Designing a minibinder against 3-hydroxyacyl-ACP dehydratase

A methionine sits on a strand of this target, offering a binder both a backbone to pair with and a greasy side chain to lean against. The target is 3-hydroxyacyl-ACP dehydratase from Gammaproteobacteria, possibly a single domain of it, and the minibinder has 86 residues. All structures and outcomes here come from computation, and none from experiment.

Target sequence: MMKRKPTILAQEVNENRAVLTLHVEADIADFQGHFTDYPLLPGVTQIEWAVHFARACLSLTGDFAGMDALKFQQPILPDSQVTLTLTWSPEKDSLHFCYTSQVDTPEGDDESAQMHTHASGRIKLVVAQ

Starting binder: GRLRSVDVRFDADDEAFQPRDEASVVEATRRFAEQFFGSEVEVSPVPPRRPGAIAAANARLLGTGRTIRFYFYPEGDRVRVRYEID

Backbone model:
């Protein structure tokens, strides 16, 4: 049995927005065979998860029809916790996704949150309306 | 499954994905494929053989041996990069 999805630790869902806190376990199969000494989550897996959760949380039914504004900035590593933010724009048939995580605070800091962006982009889902 | 064939659009100022010459096509293909598929690749430029495409390349994923075809299309001041998985 192969694990292919992260564990949802928390979620907040509004009309066109979902914010999911995910634990990305090291035994997720998509880490296998990718860069010999540096396992990272493939971008295609990040896209598949974004679409999967958008359909589940925002009840979207459109077919995948392309992407733009795609950026992969910092790798998502095994045993990490990330926040996936999904925003649907129905007038554009467009799903914006962004994966972020909190950075460990330098000593003595009482901070505004510092966040790393792992990936972001826009996915076109063509909805029959 | 549904990601077997995908269009991704890059703005003209995204220099890493501009198909200016054969070397830039190879580098754009490698950069995209390594990030998106999480695998080292061997990239071979090929004739585009598609109406409207100005460049093409094959990326062979070293982990699985799978070959992914890439096509580059101009779209005004953007480039549409299409990949297809056999």
């Amino acid at each position: 049995m192969m694990k292919r999805k992260p564990t949802i630790l928390a979620q907040e869902v509004n009309e066109n927005r979902a914010v999911l806190t995910l634990h990305v376990e090291a035994d997720i199969a998509d880490f296998q065979g990718h860069f010999t000494d540096y396992p990272l989550l493939p971008g295609v897996t990040q896209i598949e998860w974004a679409v999967h959760f958008a359909r589940a949380c925002l009840s979207l039914t459109g077919d995948f029809a392309g992407m733009d504004a795609l950026k992969f900035q910092q790798p998502i590593l095994p045993d990490s916790q990330v926040t996936l933010t999904l925003t649907w724009s129905p007038e554009k048939d467009s799903l914006h996704f962004c994966y972020t995580s909190q950075v460990d605070t330098p000593e003595g800091d009482d901070e505004s949150a510092q966040m790393h962006t792992h990936a972001s982009g826009r996915i076109k889902l063509v909805v029959a309306q | 499954g549904r990601l077997r064939s995908v269009d991704v659009r890059f703005d003209a100022d995204d220099e890493a994905f501009q198909p200016r010459d054969e070397a830039s096509v190879v580098e754009a293909t490698r950069r995209f494929a390594e990030q998106f598929f999480g695998s080292e690749v061997e990239v071979s430029p090929v004739p585009p053989r598609r109406p409207g495409a100005i460049a093409a390349a094959n990326a062979r994923l070293l982990g699985t041996g799978r070959t992914i075809r890439f096509y580059f299309y101009p779209e005004g001041d953007r480039v549409r990069v299409r990949y297809e998985i056999d």

In the starting model, the binder's first strand pairs with target M67. Its first helix ends against target G43 and V44, where a target helix begins, and the following binder loop passes target H34 and F35. Each design mutates one binder residue in the running best, which at first is the starting sequence.

Binder G38, just past the first helix, makes a backbone hydrogen bond to target H34. Does G38->W make a better or a worse binder? Prediction: a far worse one. No reliable bound arrangement emerges. Tryptophan may be too bulky here, or the loop may need a backbone shape that comes easily only to glycine.

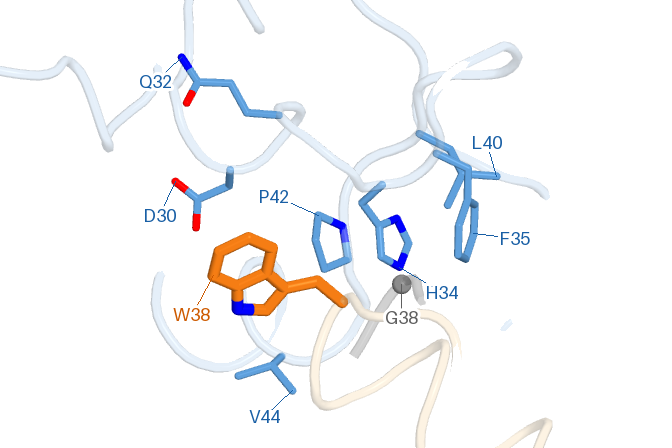
G38->W near target H34, F35, P42 and V44, with the old side chain in gray, the new one in orange and target residues in blue. In every panel, a dashed line is a polar contact in that particular model; the text goes by what most predictions agree on, which may be fewer bonds.

What does the smaller mutation G38->S, at the same link to target H34, do to binding? Prediction: it impairs it severely. The binder's placement is again uncertain. Since even serine is not tolerated, the likely requirement is glycine itself, with its backbone freedom and lack of a side chain.

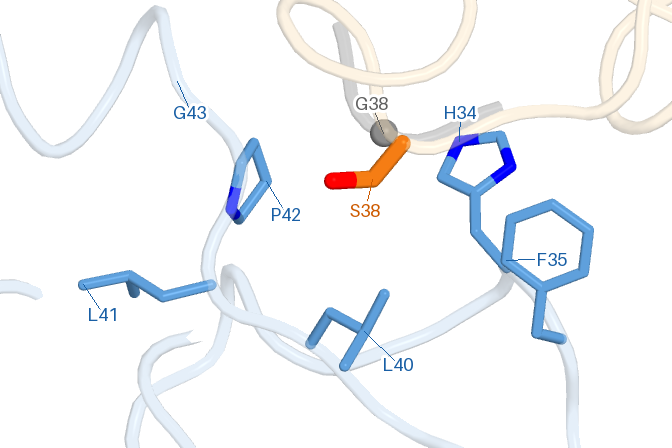
G38->S near target H34, F35, P42 and G43.

Binder F32, in the first helix, rests against target L70. If only gains in binding count, does F32->I qualify? Prediction: it does not; binding falls sharply. The model cannot settle on a complex. Isoleucine is also hydrophobic, but its shorter, branched shape may not fill the ring's space or suit the helix.

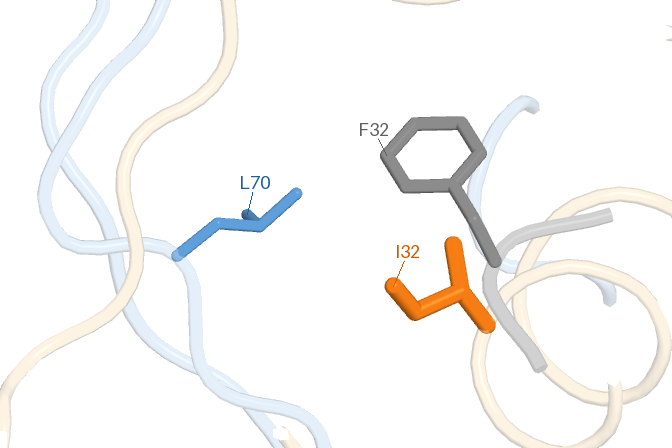
F32->I beside target L70.

Binder D7, in the first strand, forms a backbone hydrogen bond with target M67. Is D7->L bad news for binding? Prediction: yes, binding suffers badly. No dependable binding position is found. Leucine can make the same backbone bond in principle, so that contact does not explain the loss.

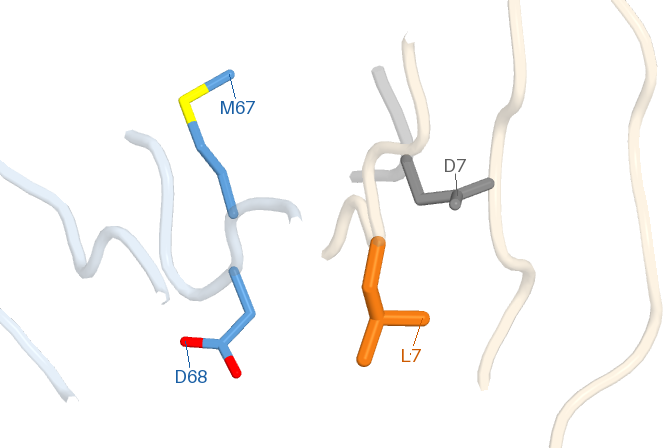
D7->L, overlaid on the earlier design's pose, beside target M67 and D68.

Binder E40 lies in the loop after the first helix, against target F35. Is the binder better or worse with E40->I? Prediction: much worse. The complex becomes uncertain. A hydrophobic residue might seem a natural partner for phenylalanine, but isoleucine's branching close to the backbone may fit this loop poorly.

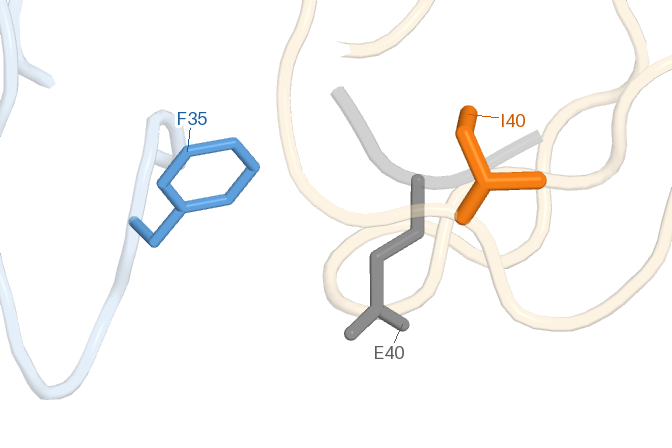
E40->I beside target F35.

Binder V8, in the first strand, nestles against target M67 and L70. How does V8->T affect binding? Prediction: it impairs it. Threonine keeps the contact with L70 but loses M67. Binder L3 also leaves target V44, I47 and E48, while binder R4 gains a hydrogen bond to the backbone of target F64. Threonine has nearly valine's shape, so the probable cost is a polar hydroxyl in a greasy spot.

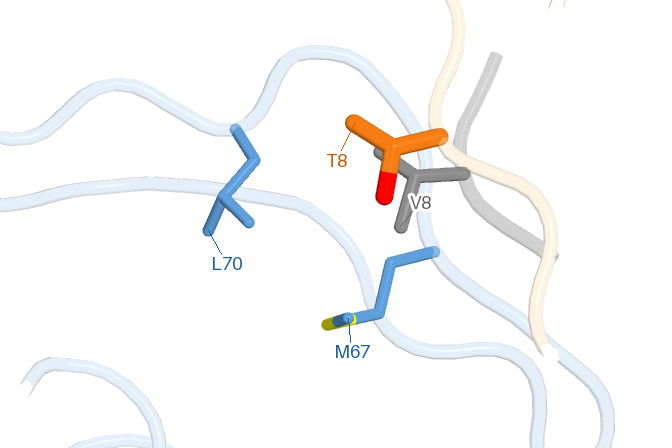
V8->T beside target M67 and L70.

Binder D7 pairs with the backbone of target M67, and D7->E lengthens it while keeping its charge. Does this count as an improvement? Prediction: no; binding drops steeply. The binder has no trustworthy placement. Negative charge alone is apparently insufficient, which suggests that aspartate's length or geometry matters.

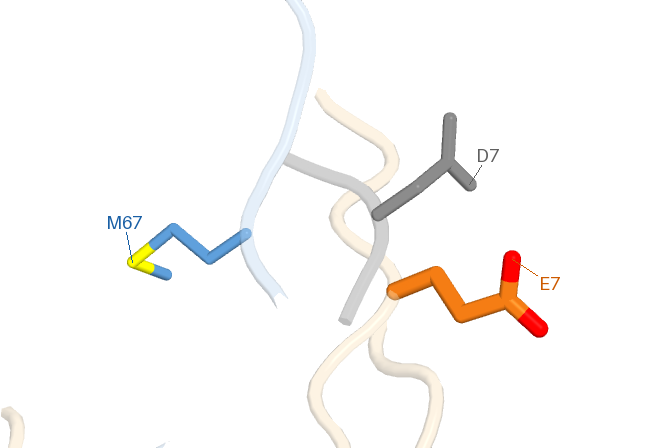
D7->E beside target M67.

Is E40->P, at the binder loop position that touches target F35, bad news for binding? Prediction: no, good news; binding rises, and this design becomes the running best. Proline contacts both target H34 and F35. Binder R2 gains salt bridges to target D30 and E48, though it also nears the like-charged target R4, and binder F36 loses touch with target G43. Given the isoleucine result, the benefit probably comes from proline's compact ring and its restraint on the loop, rather than from simply removing a charge.

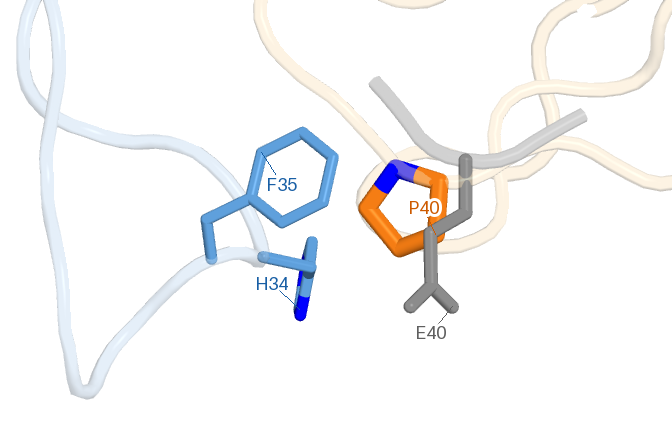
E40->P beside target H34 and F35.

With P40 in place, neighboring binder S39 only grazes target H34 and F35. Does S39->E give a better or a worse binder? Prediction: a far worse one. No convincing complex forms in the model. A longer, charged side chain may be hard to accommodate so close to the target's loop.

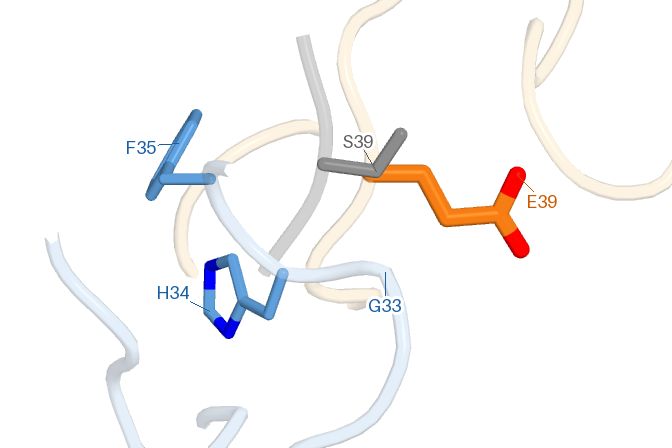
S39->E near target G33, H34 and F35.

Binder V6, in the first strand, leans on target F64. What does V6->A do to binding? Prediction: it improves it, and the running best now carries A6 and P40. Alanine still touches F64, and binder F36 gains contact with target G43 and M67. Binder R2 loses its salt bridges to target D30 and E48, along with its approach to target R4. The smaller side chain may let the binder seat more closely, bringing F36 further in.

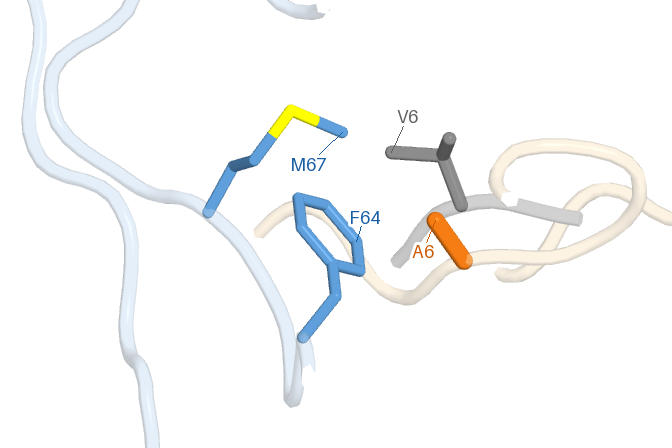
V6->A near target F64 and M67.

Binder Q18 sits in a loop with no lasting contact with the target. Does Q18->L qualify as a gain? Prediction: it does not; binding goes down. Leucine makes no lasting contact either, so the interface offers no explanation. An effect on the binder's own fold is possible.

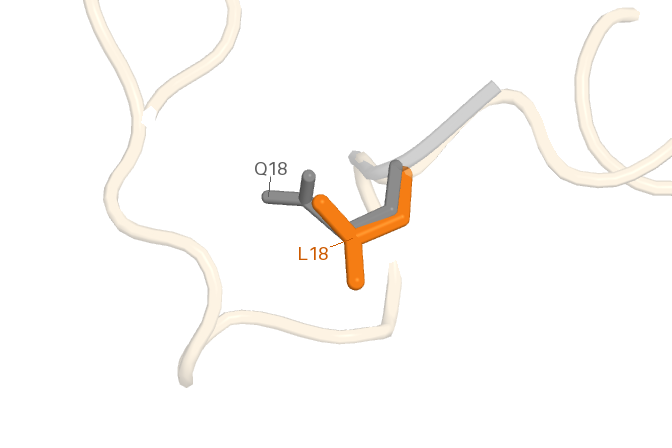
Q18->L, with no target residue close enough to be drawn.

Binder S39 now just brushes target F35. Is S39->G bad news for binding? Prediction: no, the news is neutral; binding stays about the same, and the running best keeps S39. Glycine has no steady target contact, while binder R2 bridges to target D30, touches target E48 and nears target R4. Together with the glutamate result, this suggests that the position needs to stay small or uncharged but contributes little itself.

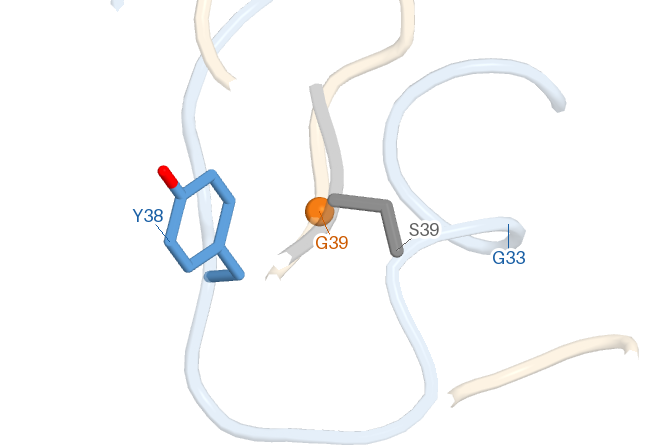
S39->G near target G33 and Y38.

Is the binder better or worse with D7->Q, which puts a neutral amide at the backbone link to target M67? Prediction: far worse. The backbone hydrogen bond survives, and binder R2 comes close to target R4. That pairing of like charges also appears with the favorable E40->P, so it is a weak explanation for so large a loss.

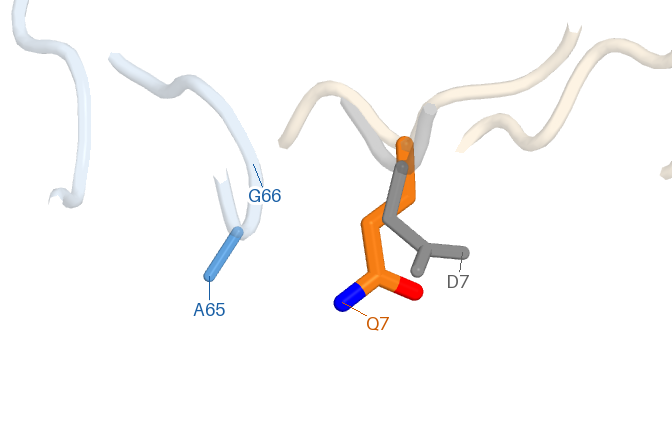
D7->Q near target A65 and G66.

Binder Q35, in the first helix, bonds to the backbone of target G43 and lies against target F72. What is the effect of Q35->N on binding? Prediction: little or none, so the running best keeps Q35. Asparagine preserves both interactions. The hydrogen bond uses only backbone atoms, and the shorter amide seems long enough to reach F72.

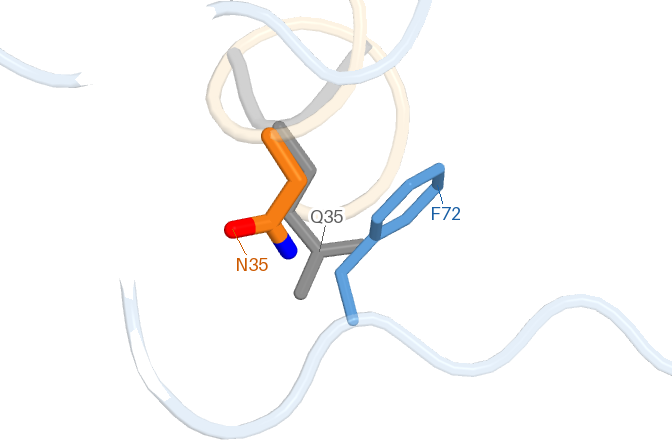
Q35->N beside target F72.

Binder F37, at the end of the first helix, presses on target V44. Does F37->L earn a place by improving binding? Prediction: it does not; binding falls a long way. The model gives no reliable complex. The broad aromatic ring may be needed to cover V44 or to brace the end of the binder's helix.

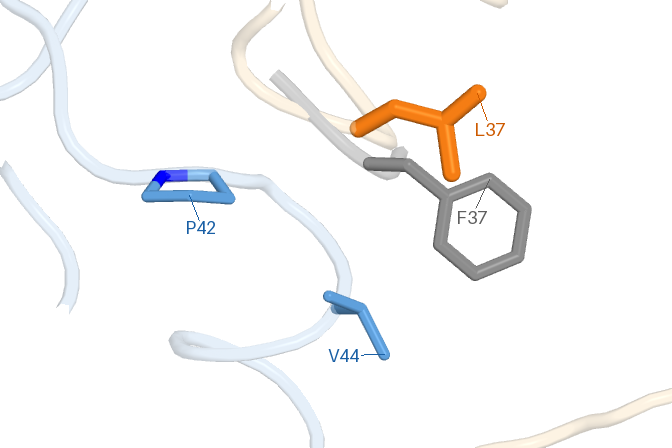
F37->L near target P42 and V44.

Binder Y83, in the fifth strand, makes only glancing contact with target M67. Is Y83->L bad news for binding? Prediction: yes, binding suffers greatly. Leucine has no steady target contact, and binder L3 loses target I47 and E48, although binder R9 gains contact with target D68 and binder F32 with target L70. These scattered shifts suggest that tyrosine supports the binder's shape behind the interface.

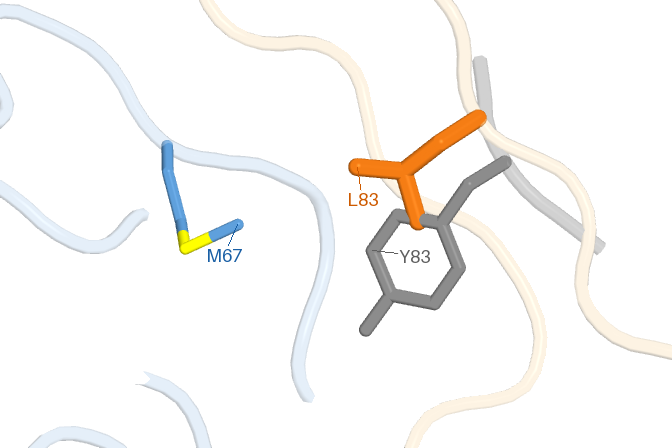
Y83->L near target M67.

Does D7->F, an aromatic ring at the binder position paired with target M67, make a better or a worse binder? Prediction: a much worse one. The backbone bond remains, but binder R78 loses its salt bridge to target D68, and binder L3 loses target E48. Binder R2 bridges to E48 and nears target R4, while binder R9 touches D68. With leucine, glutamate, glutamine and phenylalanine all faring poorly, aspartate may have a structural role that the target contacts do not reveal.

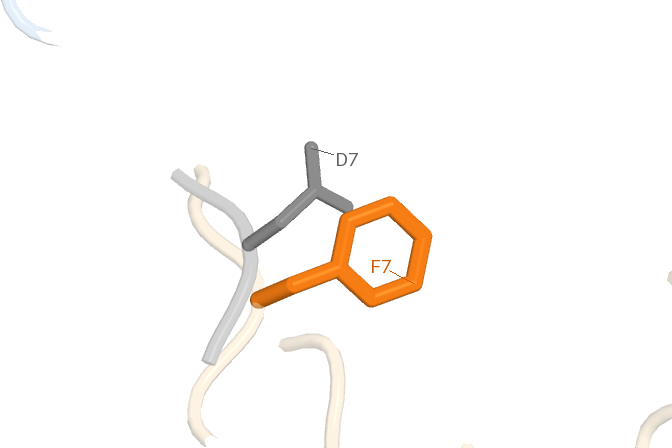
D7->F, with no target residue close enough to be drawn.

Binder F36, in the first helix, bonds to the backbone of target G43 and V44 and fits against both, as well as target I47, M67 and F72. How does F36->L affect binding? Prediction: it impairs it. Leucine keeps the backbone bonds and still lies against V44 and F72, but no longer against G43, I47 or M67. Binder E34 also loses target F35, while binder F32 gains target L70. Leucine probably underfills the hydrophobic hollow that the ring spans.

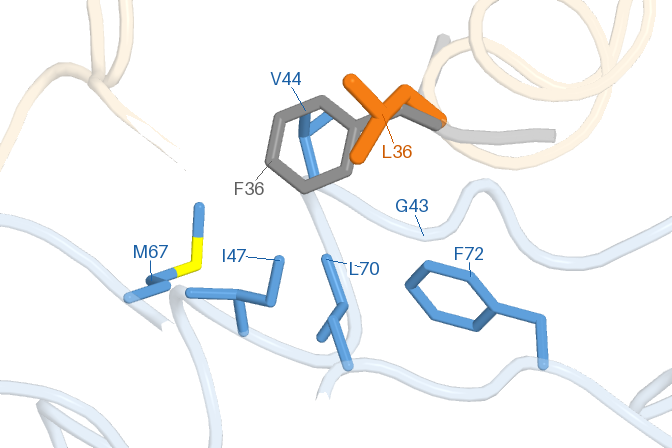
F36->L among target G43, V44, I47, M67, L70 and F72.

The best design overall carries E40->P and V6->A. It is predicted to bind far better than the starting design, and its interface is modelled with confidence.

Final binder: GRLRSADVRFDADDEAFQPRDEASVVEATRRFAEQFFGSPVEVSPVPPRRPGAIAAANARLLGTGRTIRFYFYPEGDRVRVRYEID

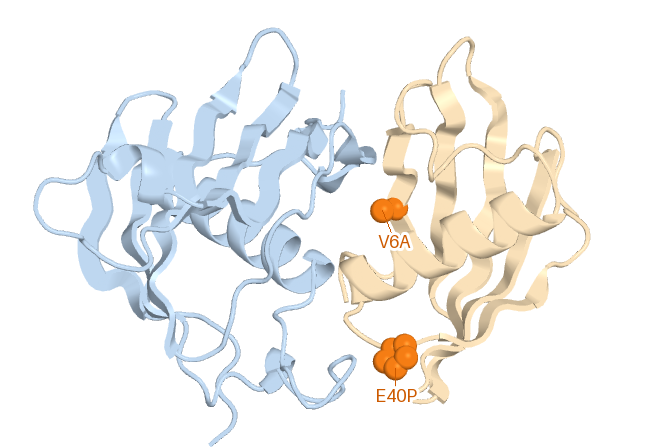
The final complex, with the target in pale blue, the binder in pale orange and the side chains that differ from the start as orange spheres.

For this target, the predictions favor backbone hydrogen bonds surrounded by closely fitted hydrophobic side chains. Binder D7 and R9 pair with target M67, and binder Q35 and F36 bond to the start of the target helix at G43 and V44. Phenylalanine is preferred at binder position 36, between target V44, I47, M67 and F72, and at position 37, against target V44. Along the binder's first strand, position 6 does better with a small alanine beside target F64, and position 8 with a nonpolar valine against target M67 and L70. Binder L3 covers target V44, I47, E48 and F64, and binder R78 forms a salt bridge with target D68, though neither is tested by mutation.

Beside target H34 and F35, the predictions favor a compact binder loop, with glycine at 38, serine or glycine at 39 and proline at 40. Binder position 35 accepts glutamine or asparagine. They argue against adding a side chain at 38, glutamate at 39, isoleucine at 40 or a hydroxyl at 8, and against trading the rings of binder F32, F36, F37 or Y83 for smaller aliphatic groups. They also favor keeping binder D7 and Q18, whose side chains seem to matter in ways the target contacts do not show.